# Reading the interface between a minibinder and a COQ10 START domain

The target surface covered by this binder is rich in aromatic side chains, with charged residues among them, and is assembled from loops, strands and a stretch of helix. It belongs to a bacterial coenzyme Q-binding protein COQ10 START domain-containing protein.

Target sequence: MGHTRNHIVINAPYNIVFDISNQIERWTELFGKEYAKAEVLERKGNEITFRLTDEDGKSWVSKRWLHKDQKFAVASRHEPMFPFIYMKIAWFYVEEAEGIKMIWIQDFEMDPKFTKFTAEQIEGFINKHSQDNMKIFKEVIEEEAKQLAGKK

The binder has 72 residues and three helices.

Starting sequence: SHKFSGDLSPERFAEVEKRFEAALKKPHSEEVVDDLEELFDEMEEIAEVEGIPEEVIETLALKLLMFLVRNQ

Predicted complex (target, then binder):
Amino acid sequence: MGHTRNHIVINAPYNIVFDISNQIERWTELFGKEYAKAEVLERKGNEITFRLTDEDGKSWVSKRWLHKDQKFAVASRHEPMFPFIYMKIAWFYVEEAEGIKMIWIQDFEMDPKFTKFTAEQIEGFINKHSQDNMKIFKEVIEEEAKQLAGKK
Amino acid sequence: SHKFSGDLSPERFAEVEKRFEAALKKPHSEEVVDDLEELFDEMEEIAEVEGIPEEVIETLALKLLMFLVRNQ
């Protein structure tokens, strides 16, 4: 069983932090090493169904539920892919004096047949990857918020 | 087995690495994950014998981890 928790403080208004971080269509421009294409397939209430495509043309469909008023979003694949029995993802947004603390939580379990990596090694990978991507969000969101404020 | 003994050379490492990179491009499945594990294990064995730098193996491990996690 594995569990990760990572956070970063973003010096910007909550509405901007939540909205930009959940603009799935922009994930390719933000994380272009990881995603070649990100498409929203359907928006149904607070549910977003979307497709991510990597640089090799492989794609997968995911769902995300936005709870903007409650300051969180969740994501999960409906059908887990070996070697994961499940992976559950939650993003929380906590107001602080310096801005918004964005918190990313991943909970997962590995199929017992899979022994190449321990849960700790997978946690370490997820932590590094999350911190890198959170830094990108901080830089982009703070810059956009500053530009919007400067236009007043 | 042949992949854990015998031809443990830099040329074999390059051949196995090419197959590993090709497998990373395949659609996700249990069979592809199994193939990736076997290819990675062979590269680790060759690297130990040939003294291939740990950074090379660490880079390949990160590619495998990204493959495993990306589809979640």

None of these binders has been made or tested, so all structures and outcomes are computed predictions. Each variant is built on and compared with the reference, the best design so far, which at first is the starting sequence. Substitutions are always in the binder.

## 1. H2Y and L64I

Problem: Binder His2, in a loop, has no lasting target contact, while Leu64 in helix 3 rests on target Phe117. How do H2Y and L64I affect affinity?

Solution: Predicted affinity falls sharply, and the reference stays. No reliable bound structure emerges to show which substitution is responsible.

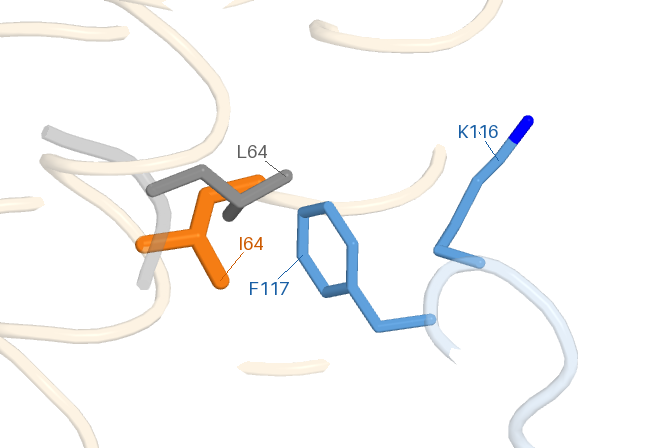
L64I beside target Lys116 and Phe117, with the old side chain gray, the new one orange and target residues blue. Only one of the repeated predictions is pictured each time, with dashes for its possible hydrogen bonds; the description keeps to bonds found in a majority of the models.

## 2. L64M and L68F

Problem: In helix 3, Leu64 touches target Phe117, and Leu68 meets target Pro83, Phe114 and Phe117. How would a variant with L64M and L68F compare?

Solution: Its computed affinity is far below the reference's, and it is dropped. Its placement is uncertain, but a ring at position 68 may crowd the surrounding target residues.

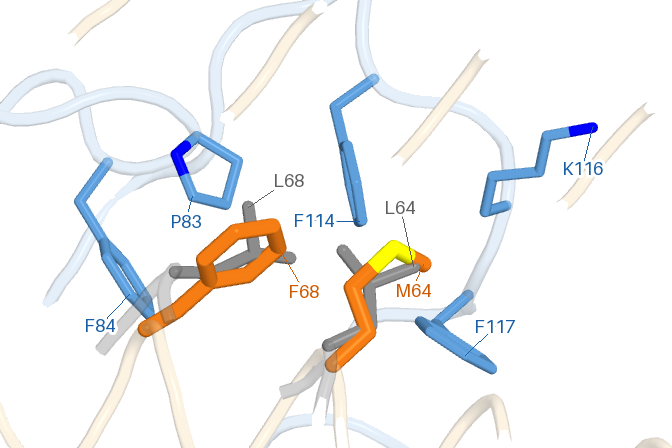
L64M and L68F near target Pro83, Phe114 and Phe117.

## 3. E30V and L65F

Problem: Glu30 in helix 2 touches target Phe82 and forms a salt bridge with target Lys113; Leu65 in helix 3 contacts target Phe117 and Phe125. Do E30V and L65F make a stronger partner?

Solution: No, a much weaker one is predicted, and neither is kept. The complex is unresolved, though valine cannot form the salt bridge and phenylalanine may be too bulky.

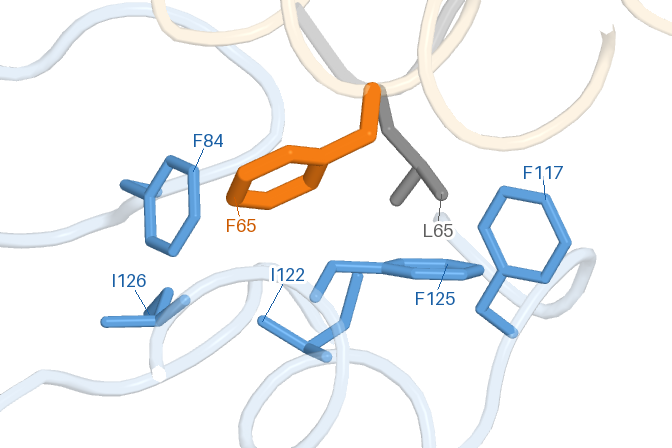
L65F among target Phe117, Ile122 and Phe125.

## 4. A61V and L65F

Problem: Ala61 in helix 3 lies against target Phe117, and binder Leu65 against target Phe117 and Phe125. With A61V and L65F, is binding up, down or flat?

Solution: Down, by prediction, so the reference holds. There is no dependable pose, but both side chains grow, suggesting limited room along this helix face.

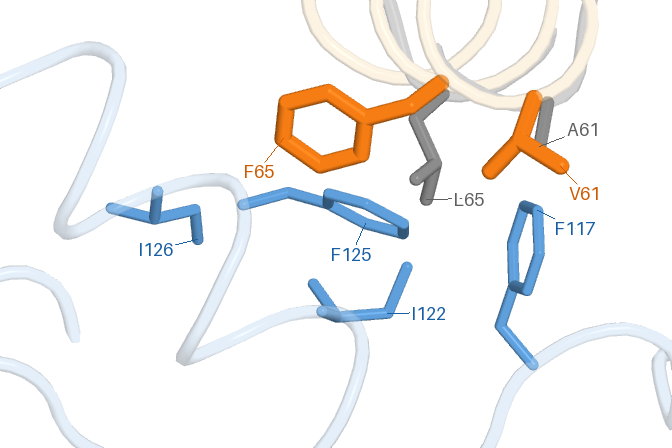
A61V and L65F with target Phe117, Ile122 and Phe125.

## 5. L65W and L68E

Problem: Binder Leu65 and Leu68 together cover target Pro83, Phe114, Phe117 and Phe125. What do L65W and L68E do to affinity?

Solution: Modelled affinity drops steeply, and both are discarded. No convincing complex results; an oversized tryptophan or a charge buried among nonpolar rings could be responsible.

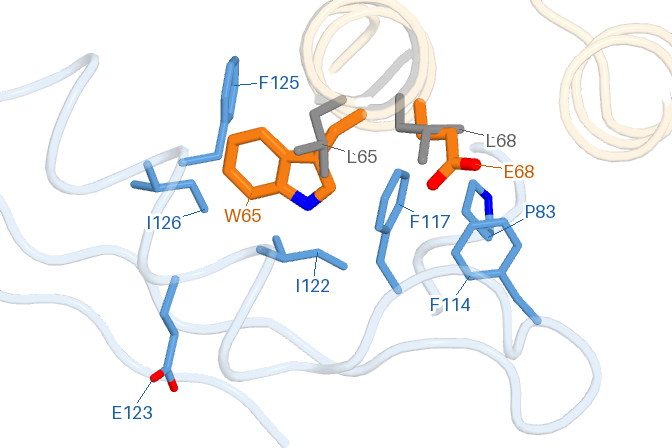
L65W and L68E, overlaid on the earlier design's pose, near target Phe114, Phe117 and Phe125.

## 6. K26F and A61V

Problem: Binder Lys26, in a loop, grazes target Lys58, and binder Ala61 touches target Phe117. How would affinity compare with K26F and A61V?

Solution: It is predicted to be much lower than that of the reference, which stays. No trustworthy contacts explain this. Both variants containing A61V fare poorly, but neither isolates it.

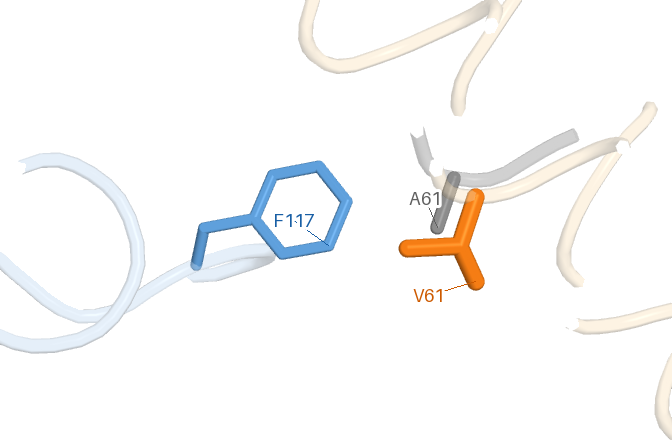
A61V next to target Phe117.

## 7. P27D and H28Y

Problem: In the same binder loop, Pro27 brushes target Lys58, while His28 touches target Met81 and hydrogen-bonds to the backbone of target Phe82. Do P27D and H28Y give the target a stronger partner?

Solution: No, the expected partner is far weaker and is set aside. Its position is unclear, but losing proline may loosen the loop, and tyrosine may not reproduce histidine's hydrogen bond.

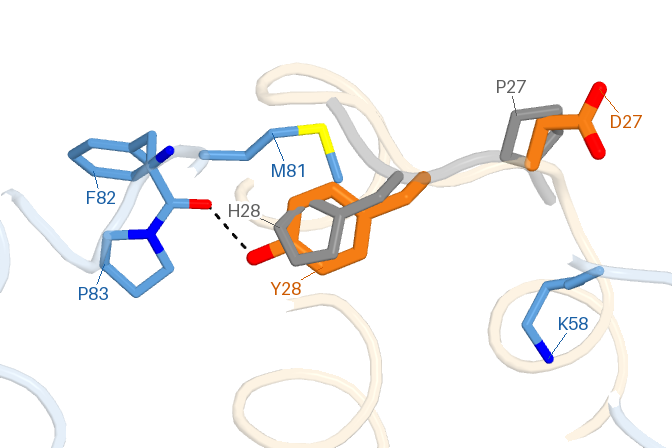
P27D and H28Y beside target Lys58, Met81 and Phe82.

## 8. L64F and R70L

Problem: Binder Leu64 contacts target Phe117. Arg70, in the binder's tail, lies on target Trp60 and pairs with target Asp54, close to the like charge of target Lys58. Do L64F and R70L send binding up, down or nowhere?

Solution: Far up, in the prediction, and this variant becomes the reference. Binder Phe64 still meets target Phe117, and Leu70 nestles against target Tyr35 and Trp60. Binder Phe67 gains contact with target Lys58, while Met66 leaves target His129.

A nonpolar residue at position 70 plausibly suits its aromatic neighbors and relieves repulsion, offsetting the lost salt bridge. Ring packing at position 64 may also help, and the two effects cannot be separated.

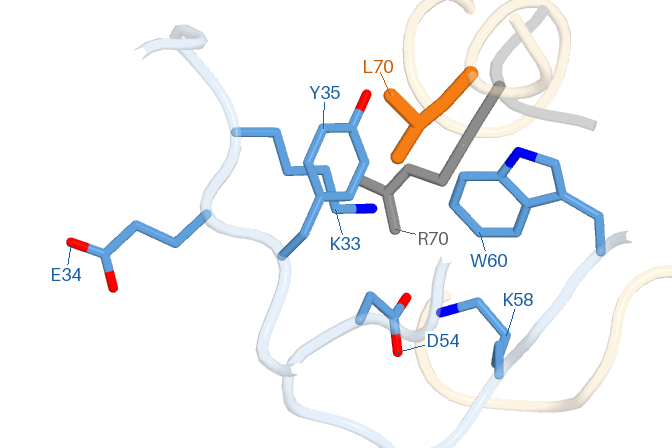
R70L among target Tyr35, Asp54, Lys58 and Trp60.

## 9. E30D and L65R

Problem: Binder Glu30 engages target Phe82 and Lys113, and Leu65 now touches target Phe117, Ile122 and Phe125. How does affinity respond to E30D and L65R?

Solution: Computed affinity decreases greatly, leaving the reference unchanged. No reliable pose is available, but arginine likely suits this nonpolar patch poorly, and the shorter aspartate may strain the salt bridge.

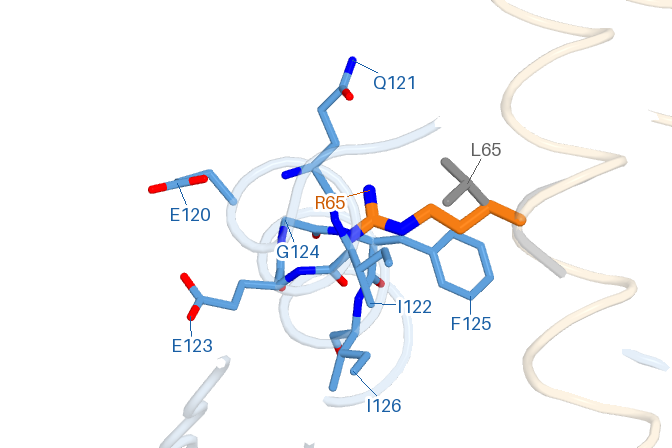
L65R, overlaid on the earlier design's pose, near target Ile122, Phe125 and Ile126.

## 10. V69Q

Problem: Val69 ends helix 3, against target Phe84, Phe125 and Ile126. How would a binder differing only by V69Q compare?

Solution: Its predicted affinity is lower, so valine stays. Gln69 instead meets target Trp60 and Met81, with a backbone hydrogen bond to target Arg77. Binder Leu70 picks up target Phe84, Gln106 and Ile122, and Asn71 loses target Trp60. The polar side chain seems to abandon the hydrophobic site, rearranging the tail.

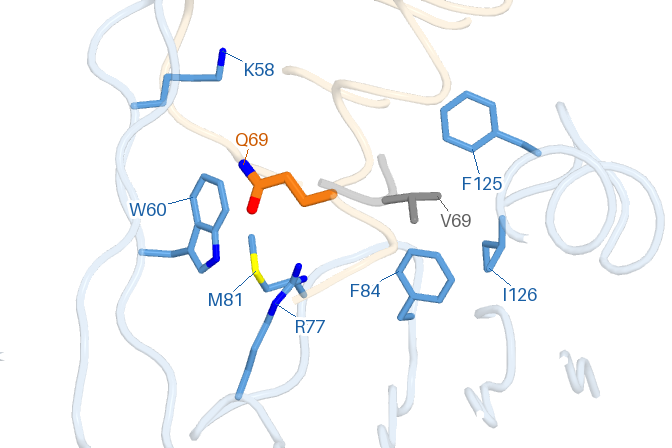
V69Q with target Trp60, Arg77, Met81, Phe84 and Phe125.

## 11. K25N

Problem: Lys25 in helix 1 leans on target Asp56. Does K25N yield a stronger partner?

Solution: No, it is modelled as much weaker, and lysine remains. Asn25 still touches target Asp56, so contacts alone do not explain the drop. Losing a positive charge near that acid may matter.

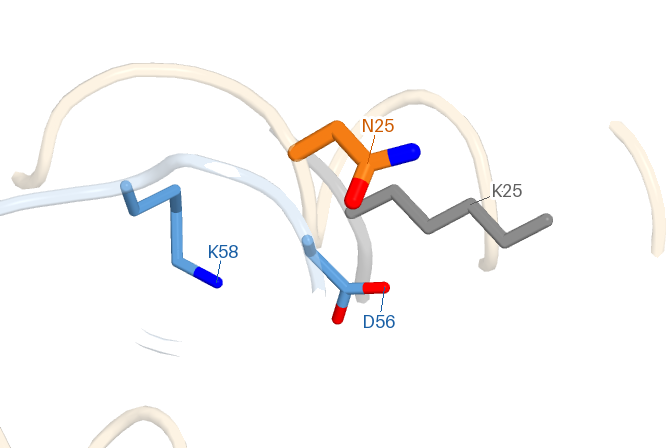
K25N near target Asp56 and Lys58.

## 12. V33F

Problem: Val33 in helix 2 sits against target Phe82 and Phe114. Up, down or flat: where does V33F take binding?

Solution: Predicted binding goes down, and valine is retained. Phe33 adds target Pro83, and binder Phe64 and Leu68 gain neighbors. However, binder His28 loses its hydrogen bond, and Ala61 and Leu68 part from target Phe117. The larger ring apparently displaces useful interactions.

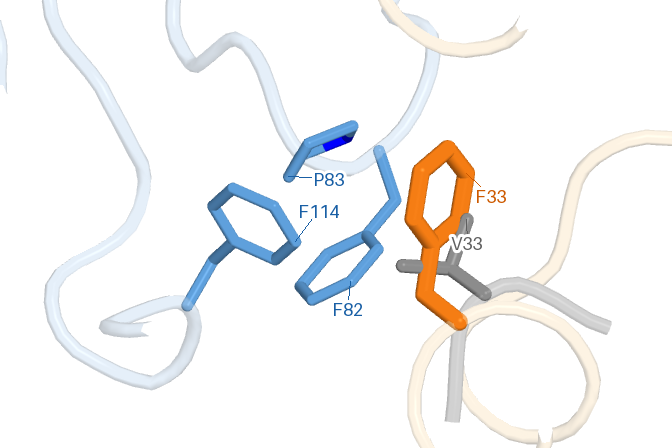
V33F against target Phe82, Pro83 and Phe114.

## 13. L24H and H28L

Problem: Leu24 in helix 1 makes a backbone hydrogen bond to target Lys58; binder His28 touches target Met81 and bonds to target Phe82's backbone. What is the effect of L24H and H28L?

Solution: Expected affinity falls a long way, and neither is kept. His24 preserves the backbone bond, while Leu28 still touches target Met81 but cannot hydrogen-bond through its side chain. That loss is a plausible cause, though L24H may contribute.

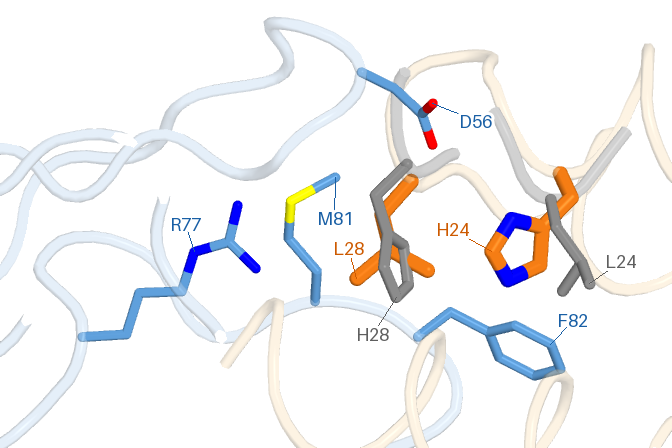
L24H and H28L with target Asp56, Met81 and Phe82.

## 14. L24E and E30I

Problem: Binder Leu24 has its backbone bond to target Lys58, and Glu30 meets target Phe82 and Lys113. How would a version carrying L24E and E30I compare?

Solution: Its computed affinity is far lower, so the reference stands. The bound arrangement is uncertain, but isoleucine cannot pair with target Lys113, which may account for part of the loss.

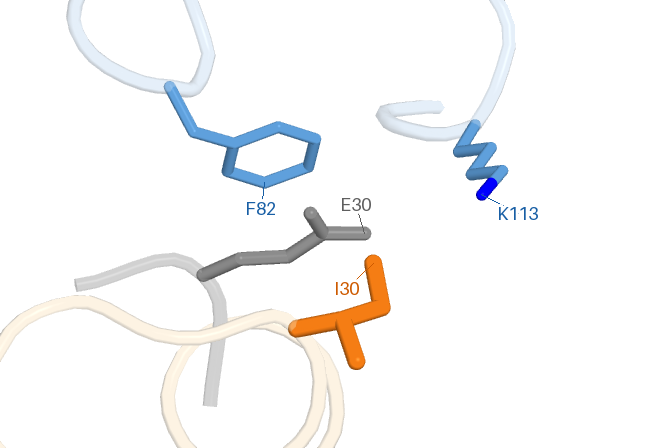
E30I beside target Phe82 and Lys113.

## 15. P27K

Problem: Binder Pro27 only skims target Lys58 from its loop. Does P27K make a stronger partner?

Solution: No, a far weaker one is predicted, without a dependable pose, and proline stays. Its rigidity may shape the loop, or the new lysine may repel target Lys58.

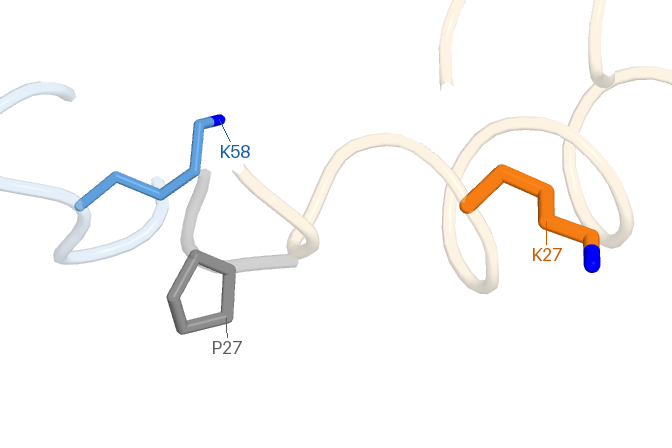
P27K, overlaid on the earlier design's pose, near target Lys58.

## 16. E37S and L62D

Problem: Glu37 in helix 2 touches target Lys116, and Leu62 in helix 3 touches target Phe125. Is binding up, down or flat with E37S and L62D?

Solution: Up, as computed, and both enter the reference. Ser37 only brushes target Phe114 and Lys116, as Asp62 does target Phe125. Binder Phe64 gains target Lys116, and Met66 regains target His129. Lighter contact may let neighboring residues settle, but neither substitution can be credited alone.

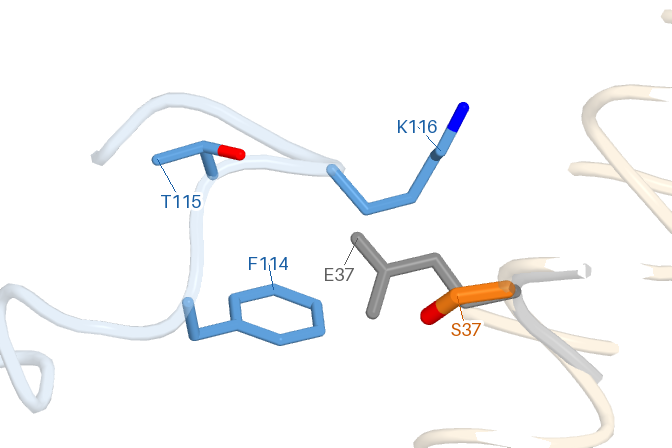
E37S near target Phe114, Thr115 and Lys116.

## 17. F40L

Problem: Phe40 in helix 2 rests against target Lys116. How does F40L affect affinity?

Solution: Predicted affinity increases, and the substitution is kept. Leu40 still meets target Lys116, which binder Ser37 now contacts more fully and Phe64 releases. Binder Gln72 leaves target Phe84. The smaller leucine may fit better around the lysine, though these mixed changes offer no clear explanation.

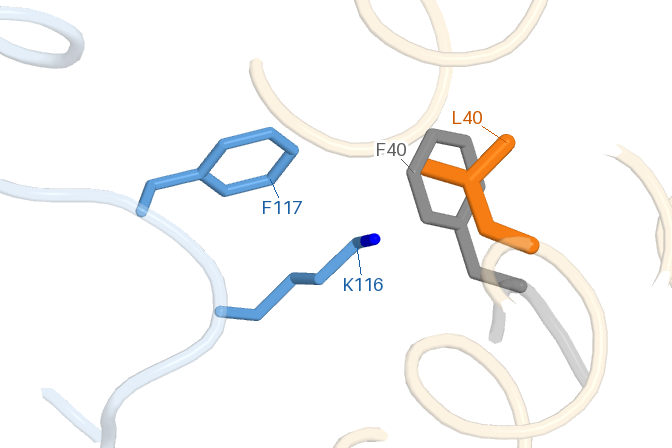
F40L beside target Lys116 and Phe117.

## What does this target want from a binder?

The best design overall is variant 17, which carries E37S, F40L, L62D, L64F and R70L and is predicted to bind far better than the start.

Final sequence: SHKFSGDLSPERFAEVEKRFEAALKKPHSEEVVDDLSELLDEMEEIAEVEGIPEEVIETLADKFLMFLVLNQ

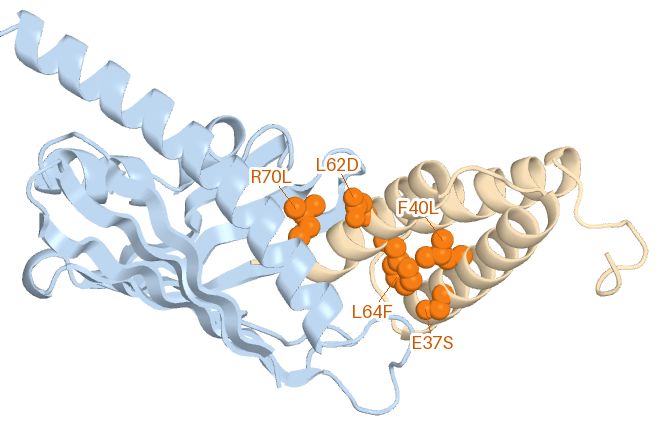
The final complex, with the target pale blue, the binder pale orange and side chains that differ from the start as orange spheres.

The predictions favor a nonpolar face on helix 3, with modestly sized Ala61, Leu65, Leu68 and Val69 covering target Phe84, Phe114, Phe117 and Phe125. They also favor binder Phe64 and Leu70 as a pair, the latter against target Tyr35 and Trp60.

Around this core, they favor keeping binder Lys25 near target Asp56, Pro27 in the loop, His28 bonded to target Phe82, and Glu30 paired with target Lys113. Binder Asp41 and Glu44 form salt bridges with target Lys116, although no variant tests them. Leucine is preferred to phenylalanine at binder position 40, and Ser37 and Asp62 are favored together.

The predictions argue against extra bulk at binder position 33 and polar glutamine at 69. With less certainty, because those substitutions come in pairs, they also disfavor larger residues at 61, 65 and 68, and charges at 65 and 68.